# Side-chain replacements in a nanobody against a myelin-associated glycoprotein-like target

The target is a myelin-associated glycoprotein-like protein from Pseudocrenilabrinae, possibly a single domain of it.

Target sequence: MSFVTVQSVNIMTGIMLLSLLFIPKPSTACPEYSDLFITAPTEMEALSGSCLQIPCSFSAAGPVKFDIRRAVFGVWIKNHSNVNKFPNNEISNSSGTVNIYPMKITGNLKEKNCTTLFSNLTTTYTNTYYFRIMNWPFRATAACDPLKIKIK

Starting nanobody, numbered sequentially like the target: QVQLVESGGGLVQAGGSLRLSCAASERTISDYDMGWFRQAPGKEREFVAAIWGFTGNTDYADSVKGRFTISRDNNKNTISLQMNSLKPEDTAVYYCAAVYSYDNSRNVEDNLHWGQGTQVTVSS

Predicted complex (target, then binder):
């Protein structure tokens, strides 16, 4: 308890300090801009052995347009948002080709609904998560919108 | 960065088949999501098919589903479009395109690369 307080006051990283000051926009630690943003809780807690429903919607922007006439795939990424550098951080996708973690997107991605059911929780799933859309040639990771999940 | 060259176009009778190929150079295709667009005279480019680099998932425009098959050969550094049961309305210039799979870049134009195109003409 006291250790956390001392660190918070004096040596907090810019990210933690900014996130403690106010709700809202992604901190200065995220990329200067992003082609994808999600609206979801920023932090969630759940008990081991239970399920967690993550309400989620997204908005897409940028010069390559999101187009529902093409296939839309959703991807959950753990820990760090750059899947190029860390390809094993992709832990679930809506096509079903990756299902390392039991995160199933239940929302209709063509309606920009990324609501997800995270099942069979264990404490090893405590992590930070990022959402990514693939809608070739559109693709983007919502690197400014981390979701922190704690399983206890 | 990636350079794309299409081949395999030509003239074919309705009901026939063609196989288009897109050879990549300067970069390997394993990290790229790739696909095909086409453009008929006086019309906008329209999506035909795509294949994702890491997952291998595919997507097709409704107008070509069941007739066209996209595939990737990492050894030859190519993608292909097998076009069966061709119709006169498939007549167009076919363009190969590529984008880096996992880049969240703001300059998508620098990352979206086009080939020169190959003509497909389907006669009745």
């Amino acid at each position: 308890m006291s250790f956390v307080t001392v660190q918070s006051v004096n040596i907090m990283t810019g990210i933690m300090l900014l996130s403690l000051l106010f709700i809202p926009k992604p901190s200065t630690a995220c990329p200067e801009y992003s082609d994808l943003f999600i609206t979801a809780p920023t932090e969630m807690e759940a008990l081991s052995g239970s399920c967690l429903q993550i309400p989620c919607s997204f908005s897409a922007a940028g010069p390559v347009k999101f187009d529902i006439r093409r296939a839309v795939f959703g991807v959950w990424i753990k820990n760090h948002s750059n899947v190029n550098k860390f390809p094993n951080n992709e832990i679930s996708n809506s096509s079903g080709t990756v299902n390392i973690y039991p995160m199933k997107i239940t929302g209709n991605l063509k309606e920009k609904n990324c609501t997800t059911l995270f099942s069979n929780l264990t404490t090893t799933y405590t992590n930070t998560y990022y959402f990514r859309i693939m809608n070739w040639p559109f693709r983007a990771t919502a690197a400014c919108d981390p979701l922190k999940i704690k399983i206890k | 960065q990636v350079q794309l060259v299409e081949s395999g176009g030509g003239l074919v009778q309705a009901g026939g088949s063609l196989r288009l190929s897109c050879a990549a150079s300067e970069r390997t295709i394993s990290d790229y999501d790739m696909g095909w667009f086409r453009q008929a005279p006086g019309k906008e480019r329209e999506f035909v098919a795509a294949i994702w680099g890491f997952t291998g998932n595919t997507d097709y425009a409704d107008s070509v589903k069941g007739r066209f098959t996209i595939s990737r050969d990492n050894n030859k550094n190519t993608i292909s479009l097998q076009m069966n049961s061709l119709k006169p309305e498939d007549t167009a210039v076919y363009y190969c395109a590529a984008v880096y799979s996992y880049d969240n870049s703001r300059n998508v134009e620098d990352n979206l690369h086009w080939g020169q195109g190959t003509q497909v003409t389907v006669s009745s």

All structures and binding effects here are computed predictions, and none is an experimental finding.

1. The first variant makes A50M and N104D in the starting nanobody, our initial template. The binder's A50, in CDR2, rests against target W136, while N104, in CDR3, only grazes target A140 and T141. What word describes the predicted effect on binding? Decline, and a steep one. No reliable binding pose emerges. Methionine may be too long for the space beside the tryptophan, but the new charge at 104 could also contribute.

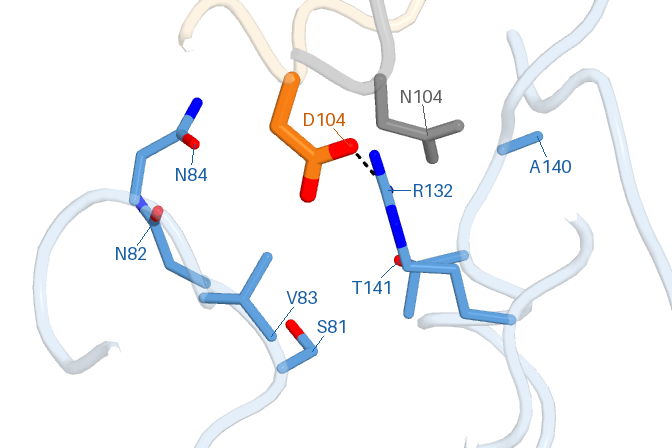
N104D near target R132, A140 and T141, with the old side chain in gray, the new one in orange and target residues in blue. Here and below, any dashes link polar atoms that lie close in one sampled model; the text counts only contacts that most of the models share.

2. The binder's Y102, in CDR3, makes only glancing contact with target N84. If Y102L is made, is binding predicted to suffer? Yes, it is, and the complex has no dependable pose. Leucine gives up both the aromatic ring and the hydroxyl, though so faint an original contact does not explain the loss.

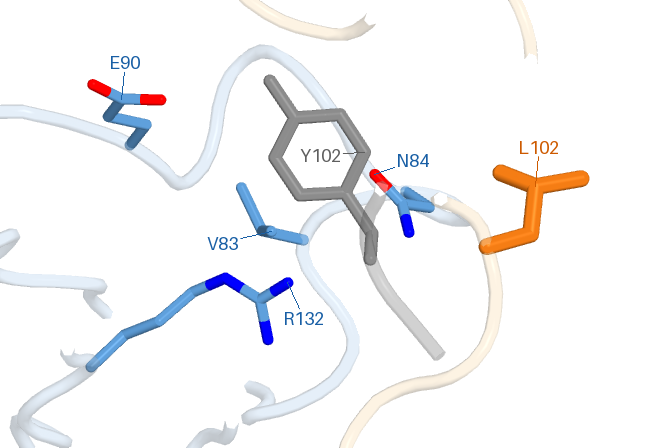
Y102L with target V83, N84, E90 and R132.

3. V99, near the start of the binder's CDR3, lies against target W136 and R139. How does V99I alter the modelled interaction? It diminishes it greatly, leaving the binder's placement uncertain. Isoleucine is just as hydrophobic and branched as valine but carries an extra carbon. Since this is the only replacement, the likely lesson is that the fit here leaves almost no spare room.

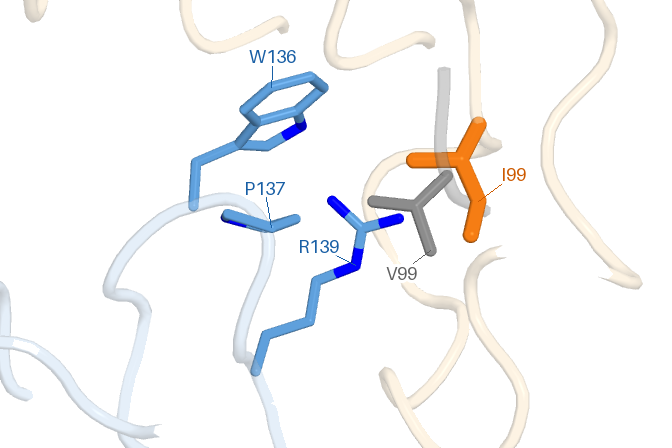
V99I beside target W136, P137 and R139.

4. F54S and N57S both fall in the binder's CDR2, where F54 brushes target N84 and N57 has no lasting contact. Does the pair disrupt the predicted association? Yes, association is disrupted, and no pose can be trusted. The old contacts offer little explanation. Two small serines might leave the loop less well supported, but their effects cannot be separated.

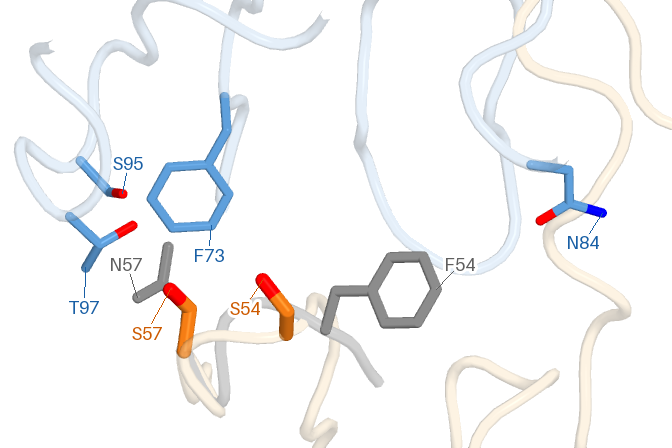
F54S and N57S, laid onto the template's pose, with target F73, N84, S95 and T97.

5. Y102D and R106M change two CDR3 residues of the binder: Y102, at the fringe of target N84, and R106, which leans on target Y33. Could they boost binding? No, predicted binding falls, and the model settles on no clear pose. Adding an acid and removing a base makes the loop more negative, which may matter, although either replacement could be responsible alone.

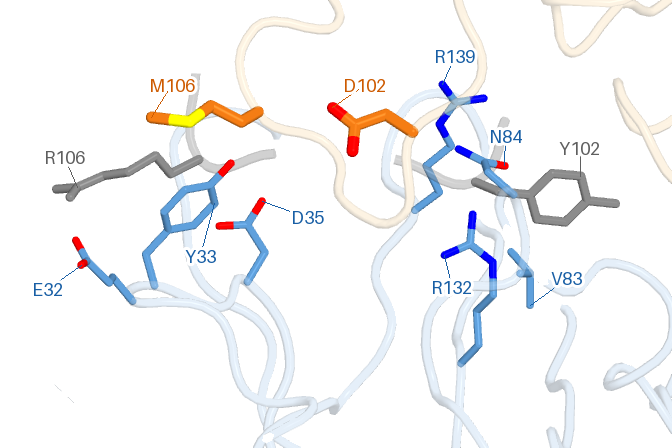
Y102D and R106M with target Y33, D35, N84 and R132.

6. This variant pairs N104D with N111Y in the binder's CDR3. N104 lightly meets target A140 and T141, and N111 makes no consistent contact with the target. What is the expected consequence for binding, in brief? A large decline, with no credible pose. A bulky ring at 111 could disturb how the loop folds, but the contacts do not show this, and N104D remains a possible cause.

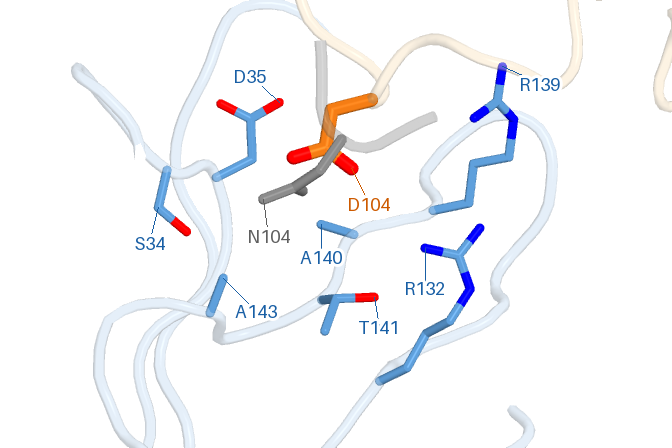
N104D near target R132, R139, A140 and T141.

7. The binder's G35, in CDR1, just reaches target W136, and its Y102 just reaches target N84. With G35D and Y102W, would modelled binding suffer? Yes, severely, and the pose becomes unreliable. Glycine has no side chain, so aspartate plausibly forces both bulk and charge into the space by the target's tryptophan. The larger ring at 102 may add to the cost.

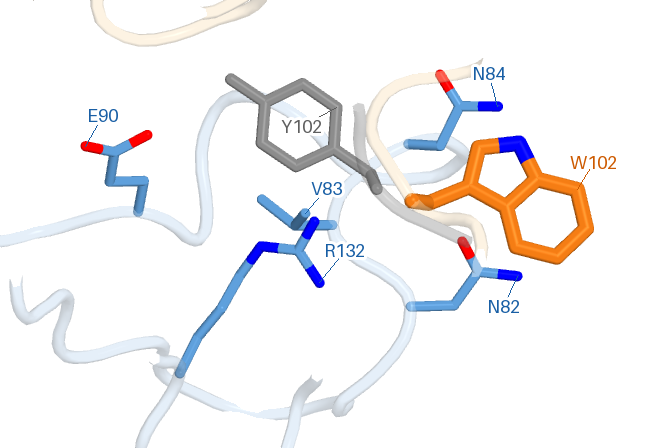
Y102W with target V83, N84, E90 and R132.

8. Y102S and N104D replace the binder residues that skim target N84 and target A140 and T141, respectively. How do they alter the predicted interaction? They leave it about the same, and the template is retained. S102 has no steady contact, while D104 grazes target R132 as well as A140 and T141. An acid at 104 is therefore tolerable in this pairing. That casts suspicion on A50M and N111Y in the earlier variants, unless S102 is compensating here.

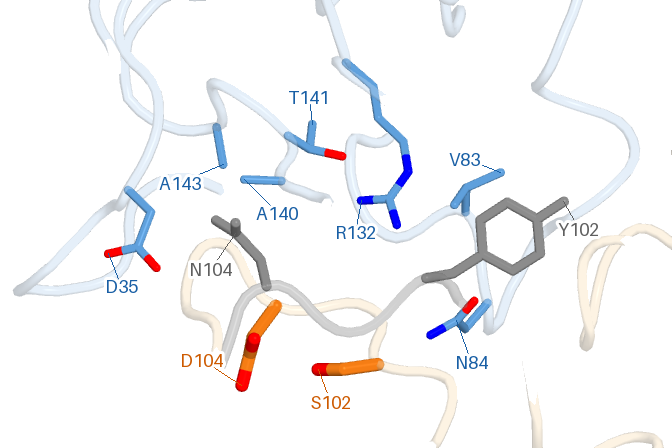
Y102S and N104D with target N84, R132, A140 and T141.

9. In the binder's CDR3, R106 sits against target Y33 and L112 against target P137. Do R106N and L112F disrupt the computed association? Yes, it weakens, and no convincing pose is found. Phenylalanine may be too large for leucine's place beside the proline, close to target W136, but the asparagine's share of the loss is unknown.

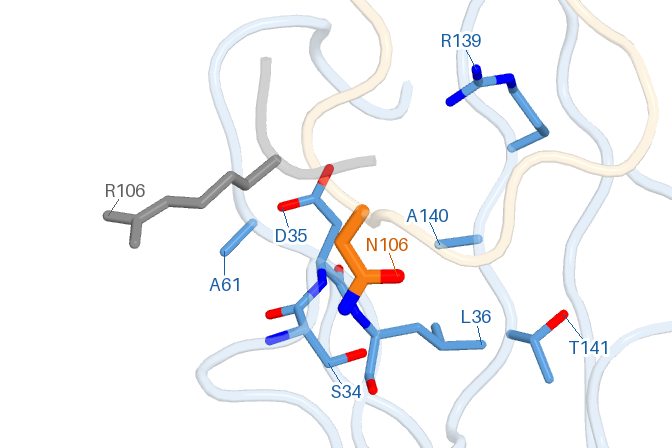
R106N, laid onto the template's pose, near target S34, D35 and R139.

10. R106S alone shortens the binder side chain that rests on target Y33. Could it boost binding? Yes, it is predicted to, and this variant becomes the template. S106 has no persistent target contact, but the binder's framework residue F37 now meets target P137. Removing a long, charged side chain may let the binder seat better. The arginine is evidently dispensable, so the earlier losses with methionine and asparagine may reflect their larger size than serine or their partner replacements.

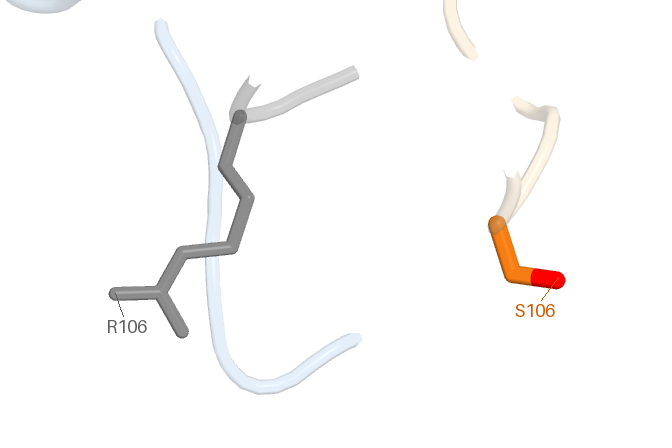
R106S, with the old binder laid onto the new pose and no target residue near enough to be drawn.

11. Next come Y100K and D103G in the binder's CDR3. Y100 forms a backbone hydrogen bond with target R139, and D103 lies at the edge of target R132 and R139. What is the predicted consequence? Improvement, and both replacements join the template. The pose shifts, K100 keeps the backbone bond, G103 grazes target R139, and the binder's S105 comes against target P63. Glycine may allow a loop shape that aspartate hinders, but this variant cannot divide the credit.

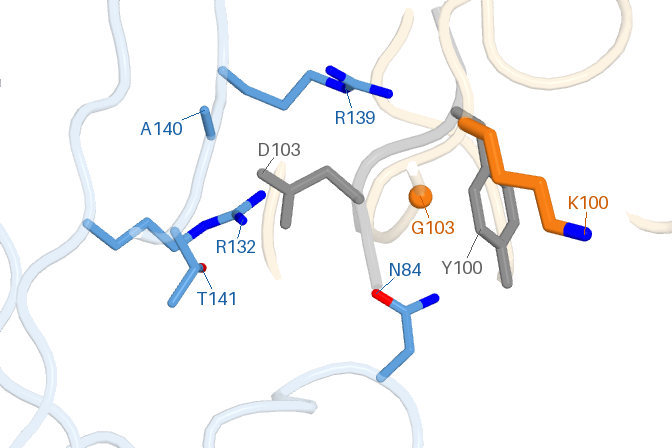
Y100K and D103G with target N84, R132 and R139.

12. In the template's CDR1, D33 makes a backbone hydrogen bond with target W136, and G35 is in marginal contact with the same residue. If D33L and G35S are made, is binding expected to suffer? Yes, heavily, with no well-defined pose. Leucine removes a charge and serine fills space that glycine left open. Either could upset the fit around the tryptophan, and both variants that add a side chain at 35 fare badly.

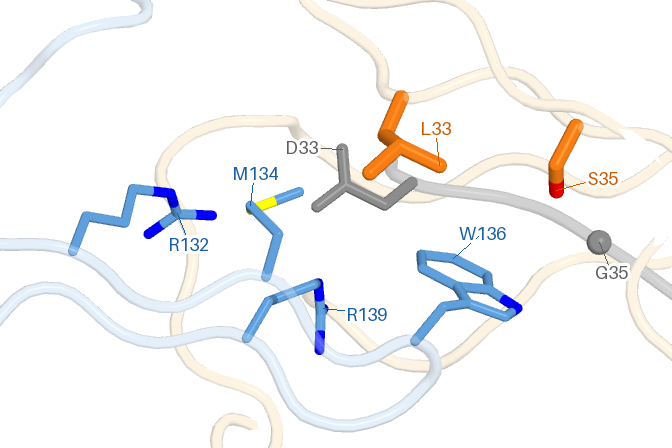
D33L and G35S with target R132, M134, W136 and R139.

13. The binder's D33 and D110 make backbone hydrogen bonds with target W136 and R139, respectively. How do D33W and D110E alter the modelled interaction? They diminish it sharply, and the binder finds no reliable position. Tryptophan adds considerable bulk in CDR1, while glutamate keeps the charge in CDR3 but extends its reach. Either may displace a bond that depends on precise geometry.

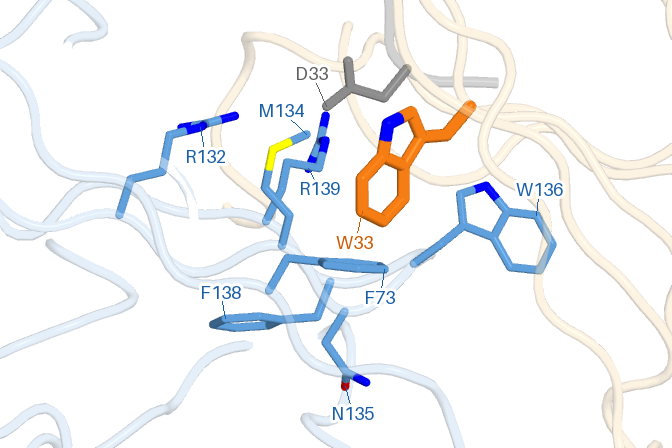
D33W among target R132, M134, W136 and R139.

14. K100R exchanges one basic side chain for another where the binder has a backbone hydrogen bond with target R139. Does it disrupt the predicted association? No, association is essentially unaffected, and the template keeps lysine. R100 preserves that bond and adds one to target N84, while the binder's W52 and D59 gain contact with target W136 and R70, respectively. Extra contacts need not bring a net gain, perhaps because ordering a long, flexible side chain has its own cost.

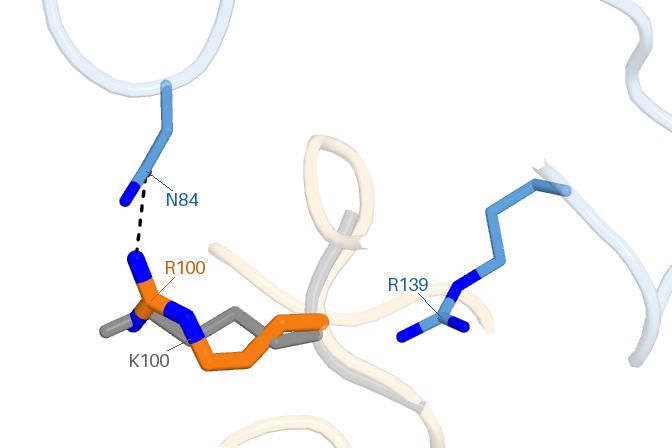
K100R, with the old binder laid onto the new pose, beside target N84 and R139.

15. The binder's A50 nestles against target W136, and its S105, in CDR3, hydrogen-bonds to target D35 and touches target P63. Could A50F and S105Y boost binding? No, they are predicted to reduce it greatly, and no trustworthy pose remains. Each puts a ring where a small residue fitted, so crowding is the likely cause. This echoes the variant containing A50M, though neither isolates position 50.

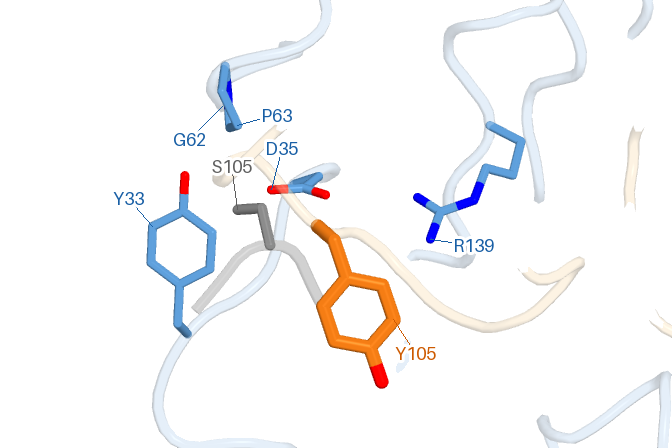
S105Y, laid onto the template's pose, with target Y33, D35, P63 and R139.

16. F54L changes a binder CDR2 residue that now has no regular target contact, and K100Y restores the original residue at the backbone bond with target R139. What word sums up the computed effect on binding? Improvement, and the template takes both. L54 also lacks steady contact, whereas Y100 keeps the backbone bond and both lies against and hydrogen-bonds to target N84. The binder's W52 trades target M134 for W136, N57 meets target F73, and Y102 meets target P87, while S105 loses target D35 and P63. The new contacts favor tyrosine as the cause, but leucine may contribute.

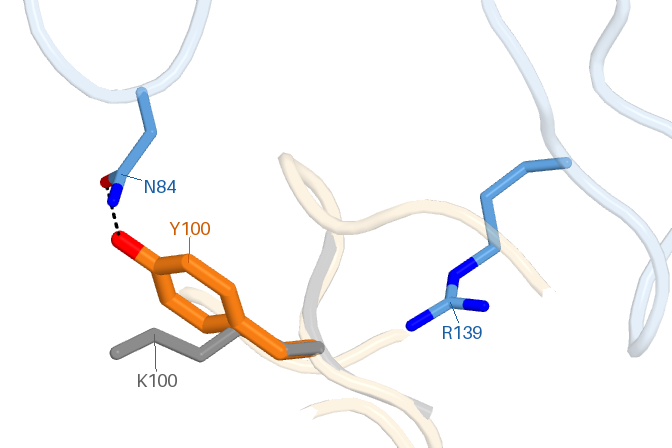
K100Y, with the old binder laid onto the new pose, beside target N84 and R139.

17. The template's Y100 engages target N84 and holds the backbone bond with target R139. If Y100K is made alone, would predicted binding suffer? Yes, it would. K100 retains the backbone bond but loses both interactions with N84. Tyrosine probably suits this site because it offers a flat surface as well as a hydrogen-bonding group, whereas arginine's bond alone brought no gain over lysine. The result also suggests that D103G drove the gain in variant 11, although the surrounding design differed.

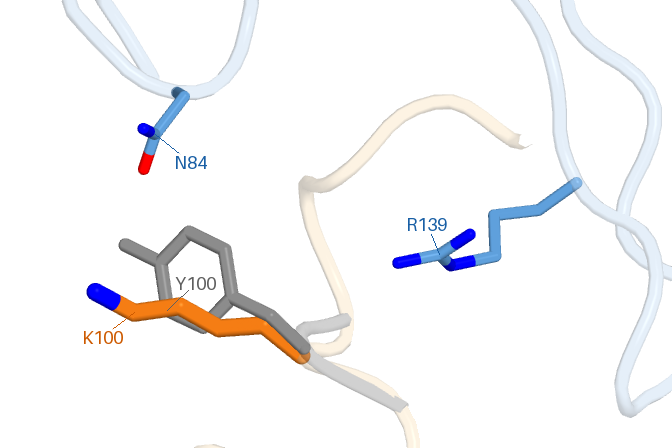
Y100K beside target N84 and R139.

18. The binder's D59, in CDR2, rests on target R70 and A71 and hydrogen-bonds to the A71 backbone, while Y102 now lies across target V83, N84 and P87. How do D59E and Y102R alter the predicted interaction? They diminish it greatly. Both new residues keep the old contacts, yet the binder's S105 loses contact with target F138 and S106 loses a hydrogen bond to target D35. The longer side chains may nudge CDR3 out of place, but neither can be singled out.

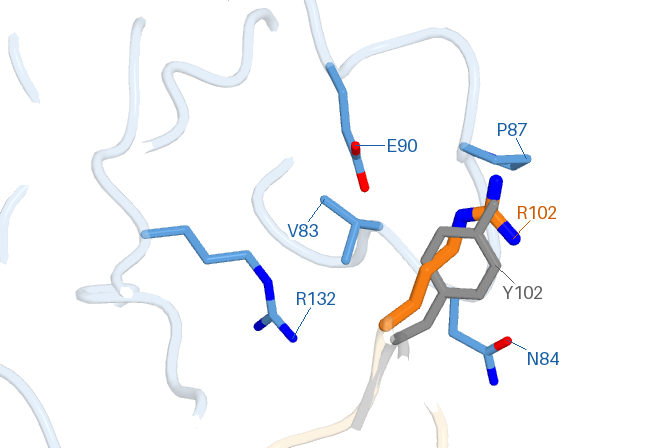
Y102R with target V83, N84, P87 and R132.

The best design overall is variant 16, which differs from the start by F54L, D103G and R106S. It is predicted to bind far better than the starting nanobody, and its modelled interface is a confident one.

Final sequence: QVQLVESGGGLVQAGGSLRLSCAASERTISDYDMGWFRQAPGKEREFVAAIWGLTGNTDYADSVKGRFTISRDNNKNTISLQMNSLKPEDTAVYYCAAVYSYGNSSNVEDNLHWGQGTQVTVSS

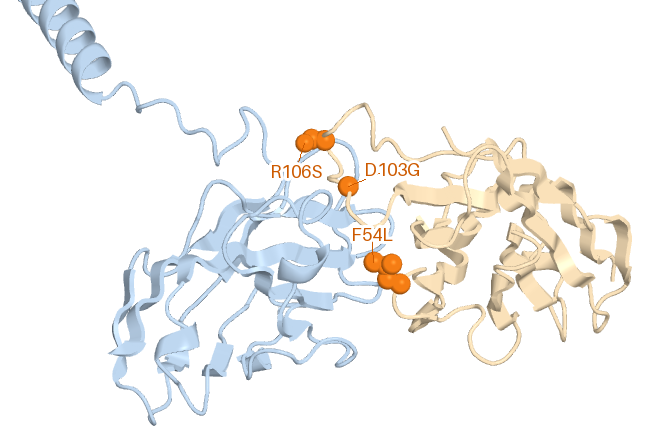
The whole final complex, with the target in pale blue, the binder in pale orange and side chains that differ from the start as orange spheres.

The predictions favor a binder that fits closely around target W136 and P137. The binder's D33, F37, F47, A50, W52 and A97 surround the tryptophan, and F37 and L112 meet the proline. This site appears to want aromatic walls with small residues between them, so keep glycine at 35, alanine at 50 and valine at 99, next to target R139. Every variant adding bulk at these positions is predicted to bind much worse, though only V99I does so in isolation. Nearby, the binder's W52 and N57 cover target F73, and D59 holds target R70 and A71.

Along CDR3, the models favor hydrogen bonds, many involving backbone atoms. The binder's Y100, S105 and D110 bond to target R139, its S101, G103 and N104 to target R132, and its S106 to target D35. Small residues seem to suit 103, 105 and 106, while tyrosines at 100 and 102 cover the patch around target N84. Leucine at 54 comes with the best design but has no demonstrated benefit of its own. Above all, the predictions argue against crowding target W136, putting large side chains at the small CDR3 positions, or replacing Y100 with lysine.